# Nanobody mutants against a TusA family sulfurtransferase

Target, a sulfurtransferase TusA family protein from Pseudomonadota: MRVSWLRRFRKRDPVPPAPVVTRDIELPGLGSITVSRSIDCTGDSCPRPQLLTMKTLEQMREGEIMELLSDNPASVEAIPAMMLVLYSTHLATIKGDGGWRIYVRKGL

Starting nanobody, numbered sequentially along the chain: QLQLVESGGGLVQAGGSLRLSCTASGSTYNMGWFRQGPGKEREFVAYIFGYDGTTYYADSVKGRFTISRDNAKNTLYLQMNSLKSEDTAVYYCAAISRSNGSAAVWGKGTRVTVSS

All structures and binding outcomes here were computed, and none came from an assay.

## 1. A104W

Carrying A104W, the binder was predicted to bind worse than the starting design, which served as the first template. Binder A104, late in CDR3, had rested against the target's terminal L108. With tryptophan there, the complex could not be placed reliably, perhaps because the large ring lacked room. Alanine was kept.

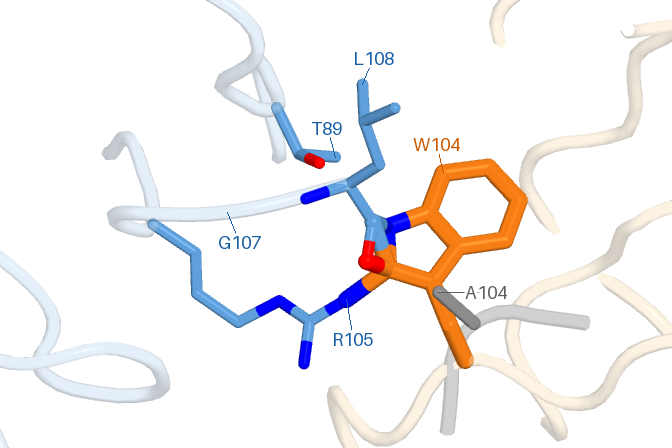
A104W near target T89, R105 and L108, with the old side chain in gray, the new one in orange and target residues in blue. Only one of the repeated predictions is pictured each time, with dashes for its possible hydrogen bonds; some don't hold up in repeat predictions, and the text doesn't count them.

## 2. Y47V

For the Y47V mutant, the computed interface was weaker than the template's. Binder Y47, just ahead of CDR2, had leaned on L84 in a target helix. The valine mutant had no dependable binding position, possibly because its short, branched side chain could not reach the target. The template was unchanged.

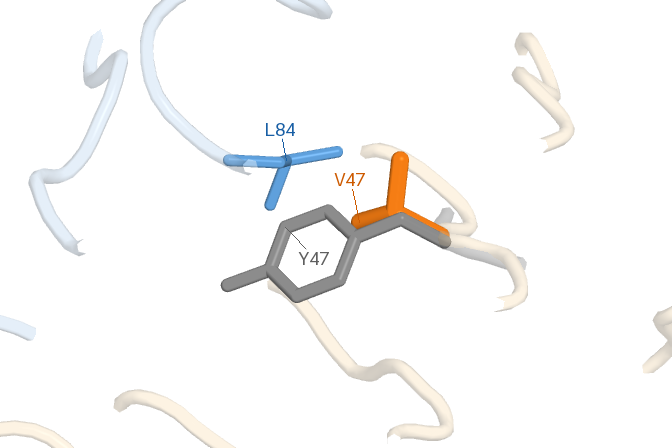
Y47V laid onto the template's pose, beside target L84.

## 3. G101L

Once G101L was introduced, the nanobody became a far tighter binder in the prediction. G101 in CDR3 had made no consistent contact. Leucine nestled against target L30, I33 and L91, and its backbone hydrogen-bonded to target R105. Elsewhere, binder Y47 gained contact with target T89 and binder I96 with target R105 and L108, while binder Y29 lost target G29.

Covering a hydrophobic patch probably drove the gain, and replacing a flexible glycine may also have steadied the loop. This mutant became the template.

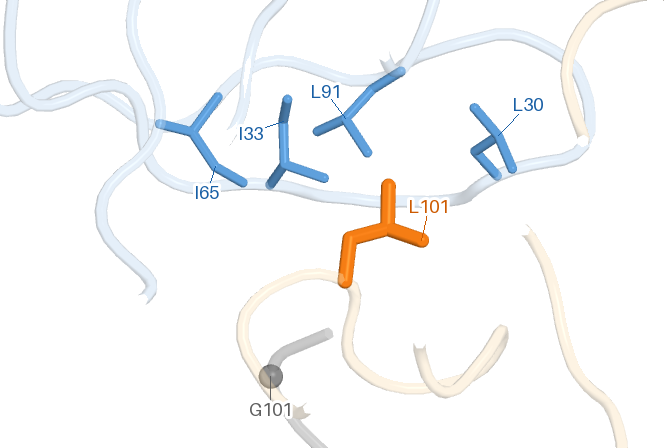
G101L with target L30, I33, I65 and L91, the old binder laid onto the new pose.

## 4. Y51T

The Y51T mutant's predicted engagement with the target faded sharply. Binder Y51 in CDR2 had lain along target strand residues H90, A92 and T93, hydrogen-bonding to the T93 backbone. No trustworthy arrangement emerged with threonine, which has a hydroxyl but presumably could not replace the broad ring. The mutation was dropped.

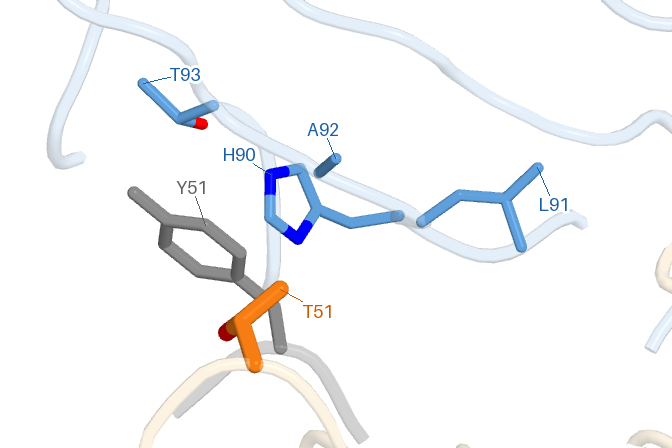
Y51T beside target H90, L91, A92 and T93.

## 5. Y29L+S102F

Carrying Y29L+S102F, the binder was expected to bind far worse than the template. Binder Y29 in CDR1 had touched target L30 and L91 and hydrogen-bonded to the L91 backbone. Binder S102 in CDR3 had bonded to the backbone of target G63 and, through its own backbone, to target R105. Both hydroxyls were removed, but the complex was too uncertain to show which change mattered. Neither was kept.

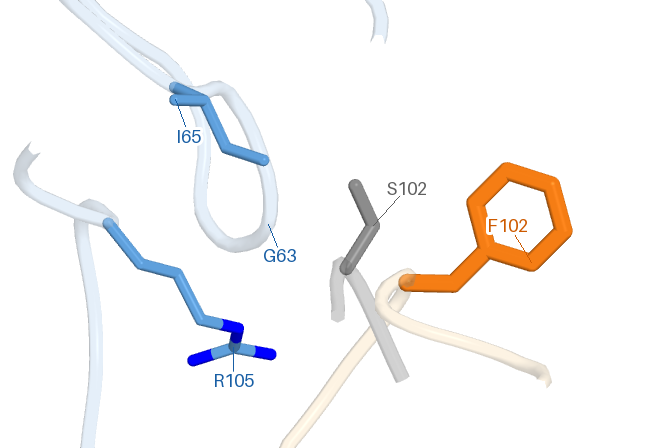
S102F laid onto the template's pose, near target G63, I65 and R105.

## 6. F49L

For the F49L mutant, the interface was predicted to bind better. Binder F49 in CDR2 had contacted target P80, L84 and H90, whereas leucine retained only H90. A hydrogen bond from binder Y47 to target T89 also disappeared. These losses did not explain the improvement. F49L joined G101L in the template.

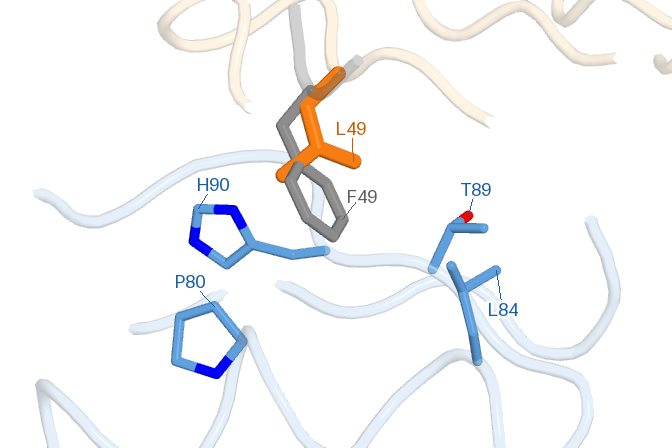
F49L among target P80, L84, T89 and H90.

## 7. Y29V+N30H

With Y29V+N30H in place, the nanobody became a far weaker binder in the model. Binder Y29 had held target L30 and L91, while its neighbor N30 hydrogen-bonded to target T89 and the H90 backbone. The mutant could not be positioned with confidence. CDR1 may have lost its fit to the target strand, through either mutation or both. The template stood.

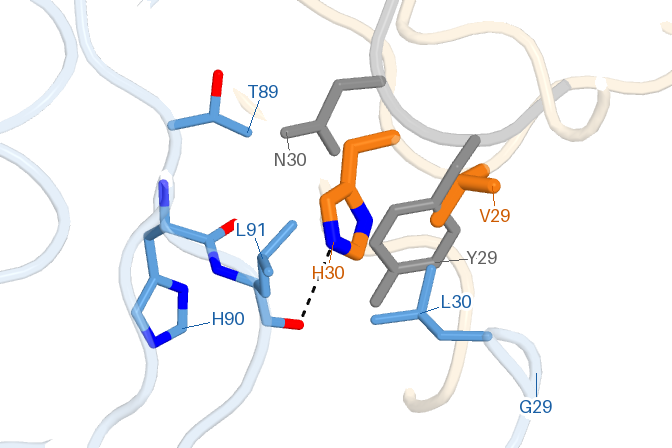
Y29V+N30H with target G29, L30, T89, H90 and L91.

## 8. R98S

The R98S mutant's computed engagement with the target declined. Binder R98 in CDR3 had hydrogen-bonded to the backbone of G29 in a target loop, but serine only grazed target L30. Arginine's length was probably needed to bring a donor that far, and it was retained.

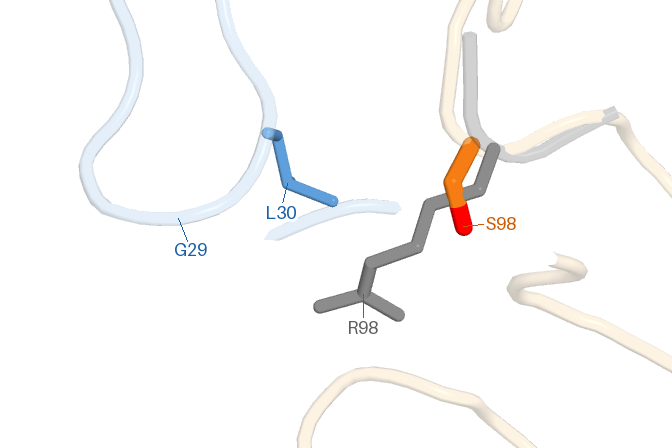
R98S next to target G29 and L30.

## 9. Y56D+L101Y

Carrying Y56D+L101Y, the binder had far worse predicted binding than the template. Binder Y56, just past CDR2, had covered target A81 and L84, and binder L101 had sat against target L30 and L91. The mutant's placement was unresolved. A charge facing the nonpolar helix surface or an oversized ring at 101 could each have been responsible. Both were discarded.

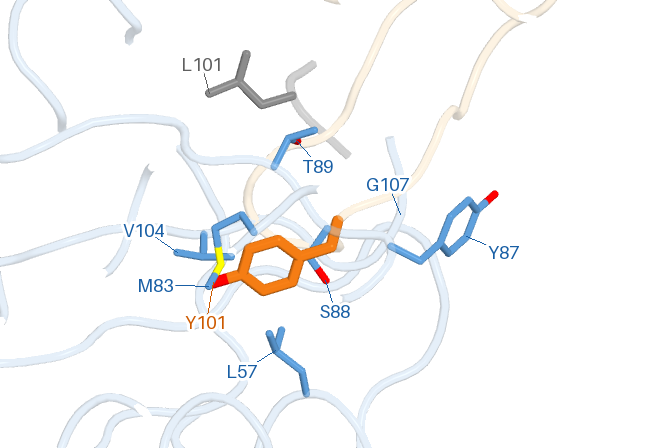
L101Y laid onto the template's pose, with target residues including M83, Y87, T89 and V104.

## 10. L101R

For the L101R mutant, the modelled interface was far weaker. Binder L101 had combined nonpolar contact at target L30 and L91 with a backbone hydrogen bond to target R105. Arginine gave no reliable complex, plausibly because a charged group is costly to bury between leucines. Leucine stayed.

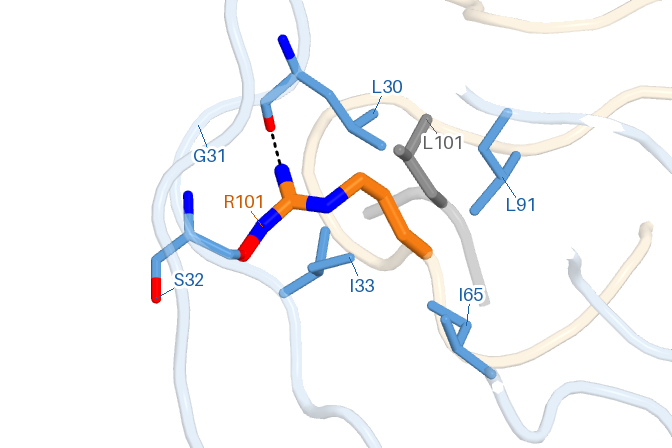
L101R near target L30, I33, I65 and L91.

## 11. Y51I+S102G

Once Y51I+S102G was introduced, predicted affinity fell far below the template's. The binder gave up the ring lying on target H90, A92 and T93 along with the serine side chain at target G63, and no clear binding mode remained. Glycine may also have loosened CDR3, though this pair could not separate the effects. Neither mutation was adopted.

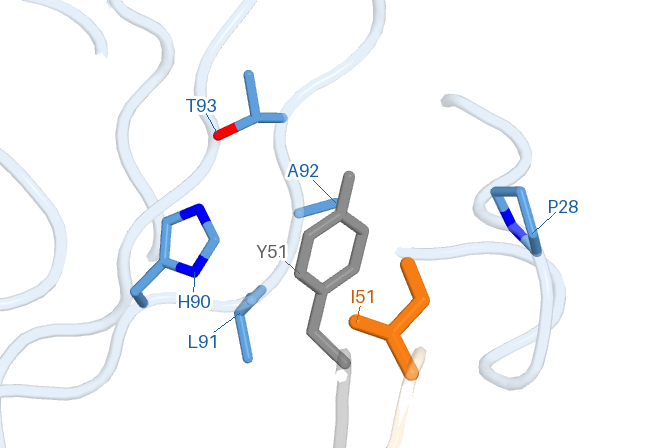
Y51I with target P28, H90, A92 and T93.

## 12. Y51I

The Y51I mutant's engagement was predicted to fade steeply, even with binder S102 intact. Isoleucine still met target A92 but lost H90 and T93, including the backbone hydrogen bond. Hydrophobicity alone seemed insufficient, and a flat ring probably spanned this strand better than a branched chain. The template kept tyrosine.

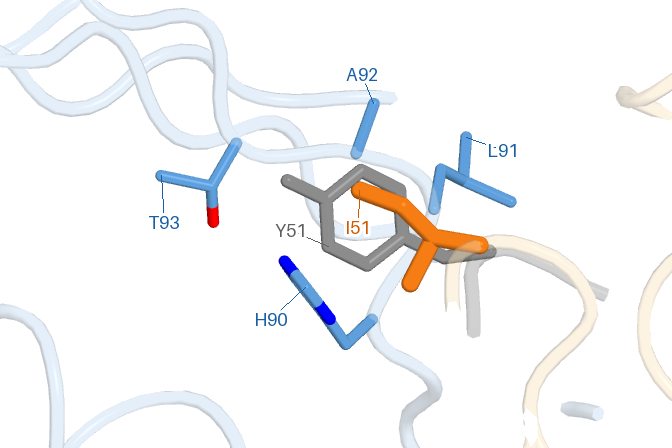
Y51I alongside target H90, L91, A92 and T93.

## 13. Y51I+S102F

Carrying Y51I+S102F, the binder was computed to bind far worse than the template. Binder Y51 had engaged the target strand and S102 the target's G63 and R105, but the mutant's contacts could not be assigned. Since Y51I alone had caused a large loss, this said little about phenylalanine at 102. The pair was set aside.

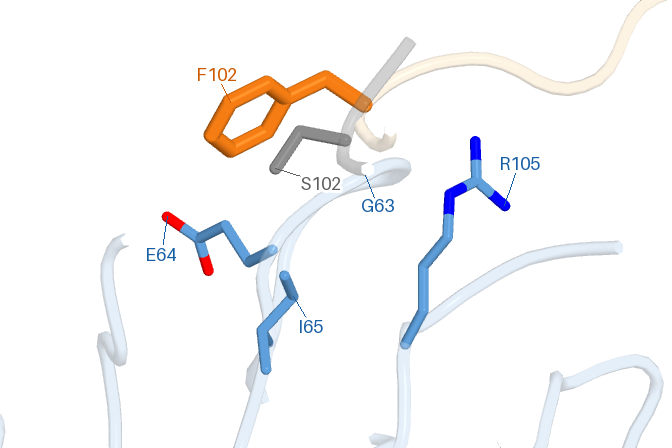
S102F beside target G63, E64, I65 and R105.

## 14. L101N

For the L101N mutant, predicted binding at the interface was far worse. Asparagine is close to leucine in size, yet it left the binder without a well-defined position. Its polar amide was probably a poor partner for target L30 and L91, suggesting that size alone did not satisfy this site. The template was retained.

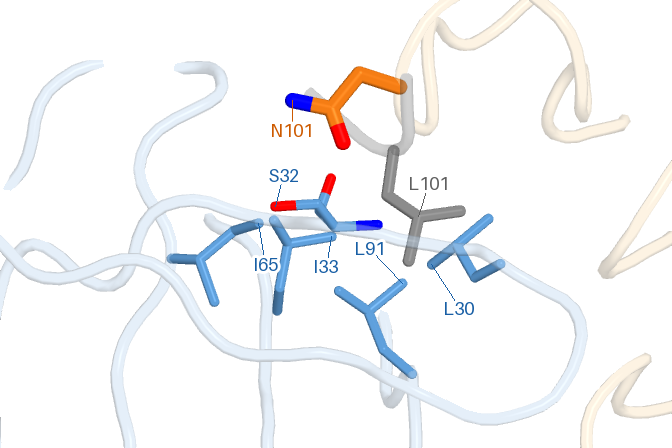
L101N among target L30, S32, I33, I65 and L91.

## 15. L101E

With L101E introduced, the nanobody was expected to be a far weaker binder. Leucine's contacts with target L30 and L91 gave way to an uncertain complex. Both charges and a neutral amide had now fared badly at binder position 101, pointing to a need for nonpolar surface. Glutamate was not carried forward.

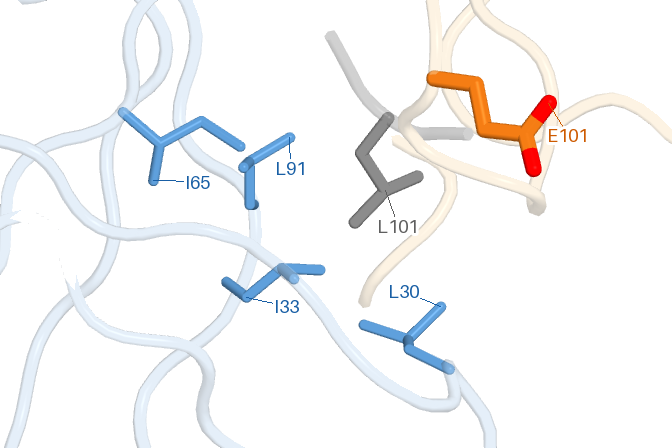
L101E laid onto the template's pose, with target L30, I33, I65 and L91.

## 16. Y29R+I96L

The Y29R+I96L mutant's modelled engagement dropped greatly. Binder Y29 had lain against target L30 and L91, and binder I96, early in CDR3, against target R105 and L108. No convincing placement was obtained. A charge near the leucines was a plausible cause, but altered branching at 96 could not be excluded. The template did not change.

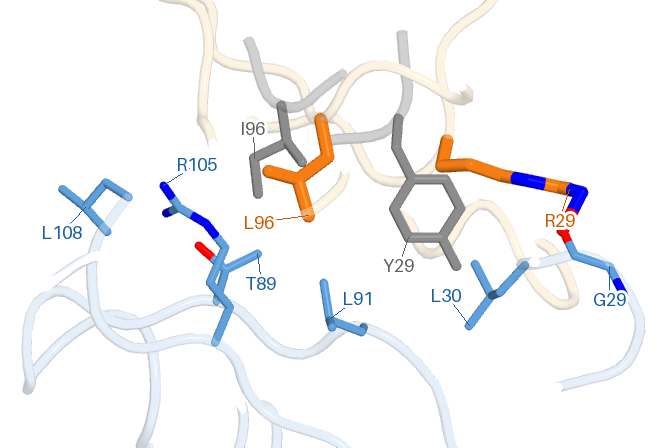
Y29R+I96L with target L30, T89, L91, R105 and L108.

## 17. S102V

Carrying S102V, the binder was predicted to bind far worse. Valine still touched target G63 and kept its backbone bond to target R105, but the hydrogen bond to the G63 backbone vanished. Binder L101 also lost target L91. The serine hydroxyl therefore appeared to anchor the loop and help seat the neighboring leucine. Serine was kept.

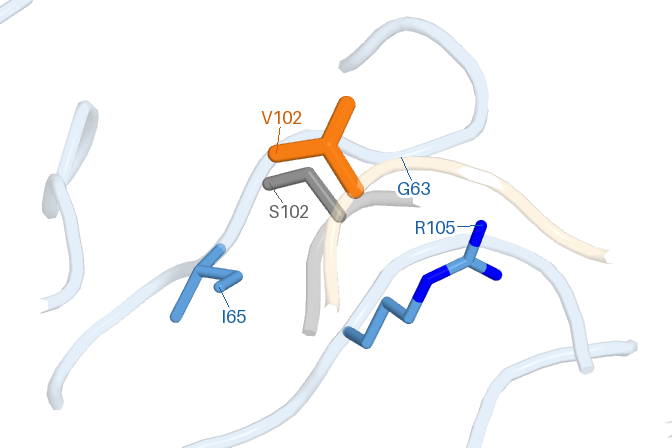
S102V next to target G63, I65 and R105.

## 18. N30S+Y56V

For the N30S+Y56V mutant, the computed interface was far weaker. Binder S30 only brushed target T89 and H90, where asparagine had made hydrogen bonds, and binder R98 lost its bond to target G29. Binder V56 preserved tyrosine's contacts with target A81 and L84. This cast suspicion on N30S, although it was not tried alone. Both mutations were dropped.

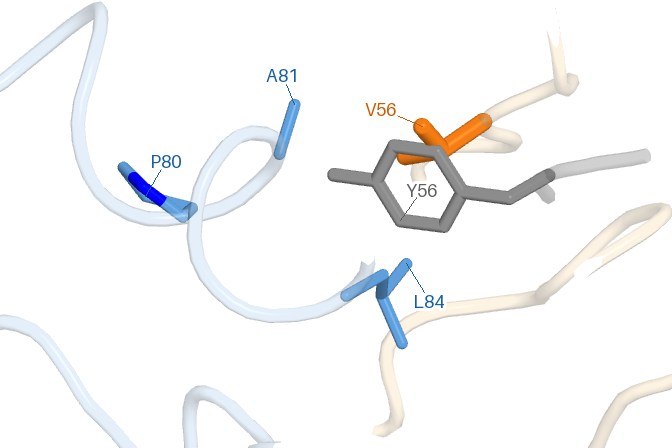
Y56V beside target P80, A81 and L84.

## 19. Y47Q+Y51F

Once Y47Q+Y51F was introduced, the nanobody became a tighter binder in the prediction. Binder Q47 traded tyrosine's packing against target L84 and T89 for a hydrogen bond to T89, keeping the bond to the target's L108 backbone. Binder F51 still covered target H90, A92 and T93 without bonding to the T93 backbone, and binder Y56 lost target L84.

The ring at 51 thus seemed more important than its hydroxyl, though neither mutation could be credited alone. Both entered the template.

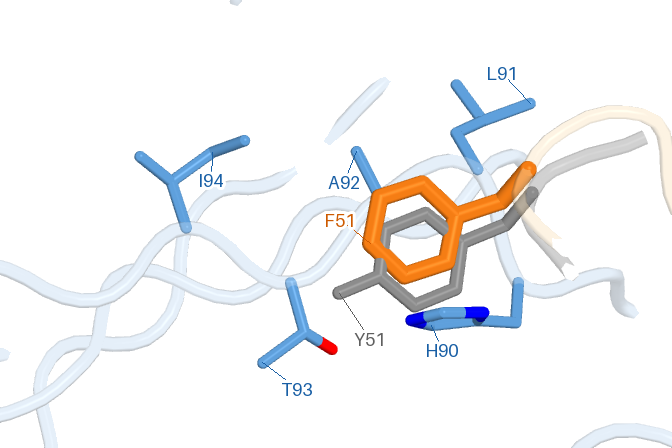
Y51F along target H90, L91, A92, T93 and I94.

## Final design

The best design carried Y47Q+F49L+Y51F+G101L. It was predicted to bind far better than the start, with a confidently modelled interface.

Final sequence: QLQLVESGGGLVQAGGSLRLSCTASGSTYNMGWFRQGPGKEREFVAQILGFDGTTYYADSVKGRFTISRDNAKNTLYLQMNSLKSEDTAVYYCAAISRSNLSAAVWGKGTRVTVSS

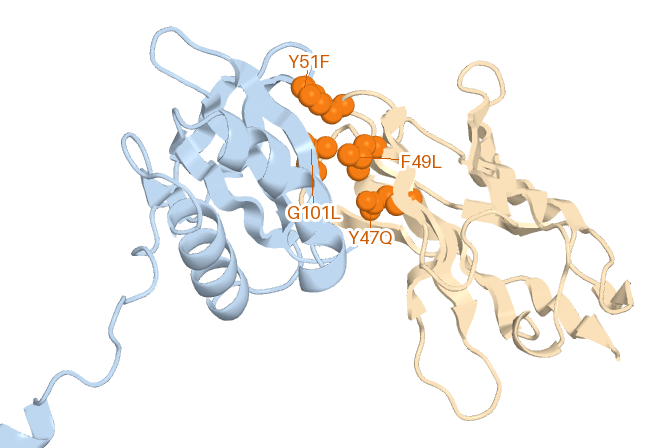
The final complex, with the target in pale blue, the binder in pale orange and side chains that differ from the start as orange spheres.

## What the target wants from a binder

The predictions favored nonpolar cover for target L30, I33 and L91. Leucine at binder position 101 supplied it and gave the only large gain, with Y29 sharing part of the patch. Along target H90 to T93, they favored an aromatic ring at binder 51, and leucine over phenylalanine at 49.

Around this core, the favored designs kept precise hydrogen bonds, mostly to target backbone: binder Y29 to L91, N30 to H90 and T89, R98 to G29, and S102 to G63. The binder backbone at 101 and 102 held target R105, and position 47 suited a long polar side chain such as glutamine. Binder F34 and I96 rested on target L108, while binder F44 and Y56 met the target helix.

The predictions disfavored glycine, charge or an amide at binder 101, threonine or isoleucine at 51, valine at 47 or 102, serine at 98 and tryptophan at 104. Binder positions 29, 30, 56 and 96 were changed only in pairs, all predicted to bind far worse, so the case for keeping each one was less certain.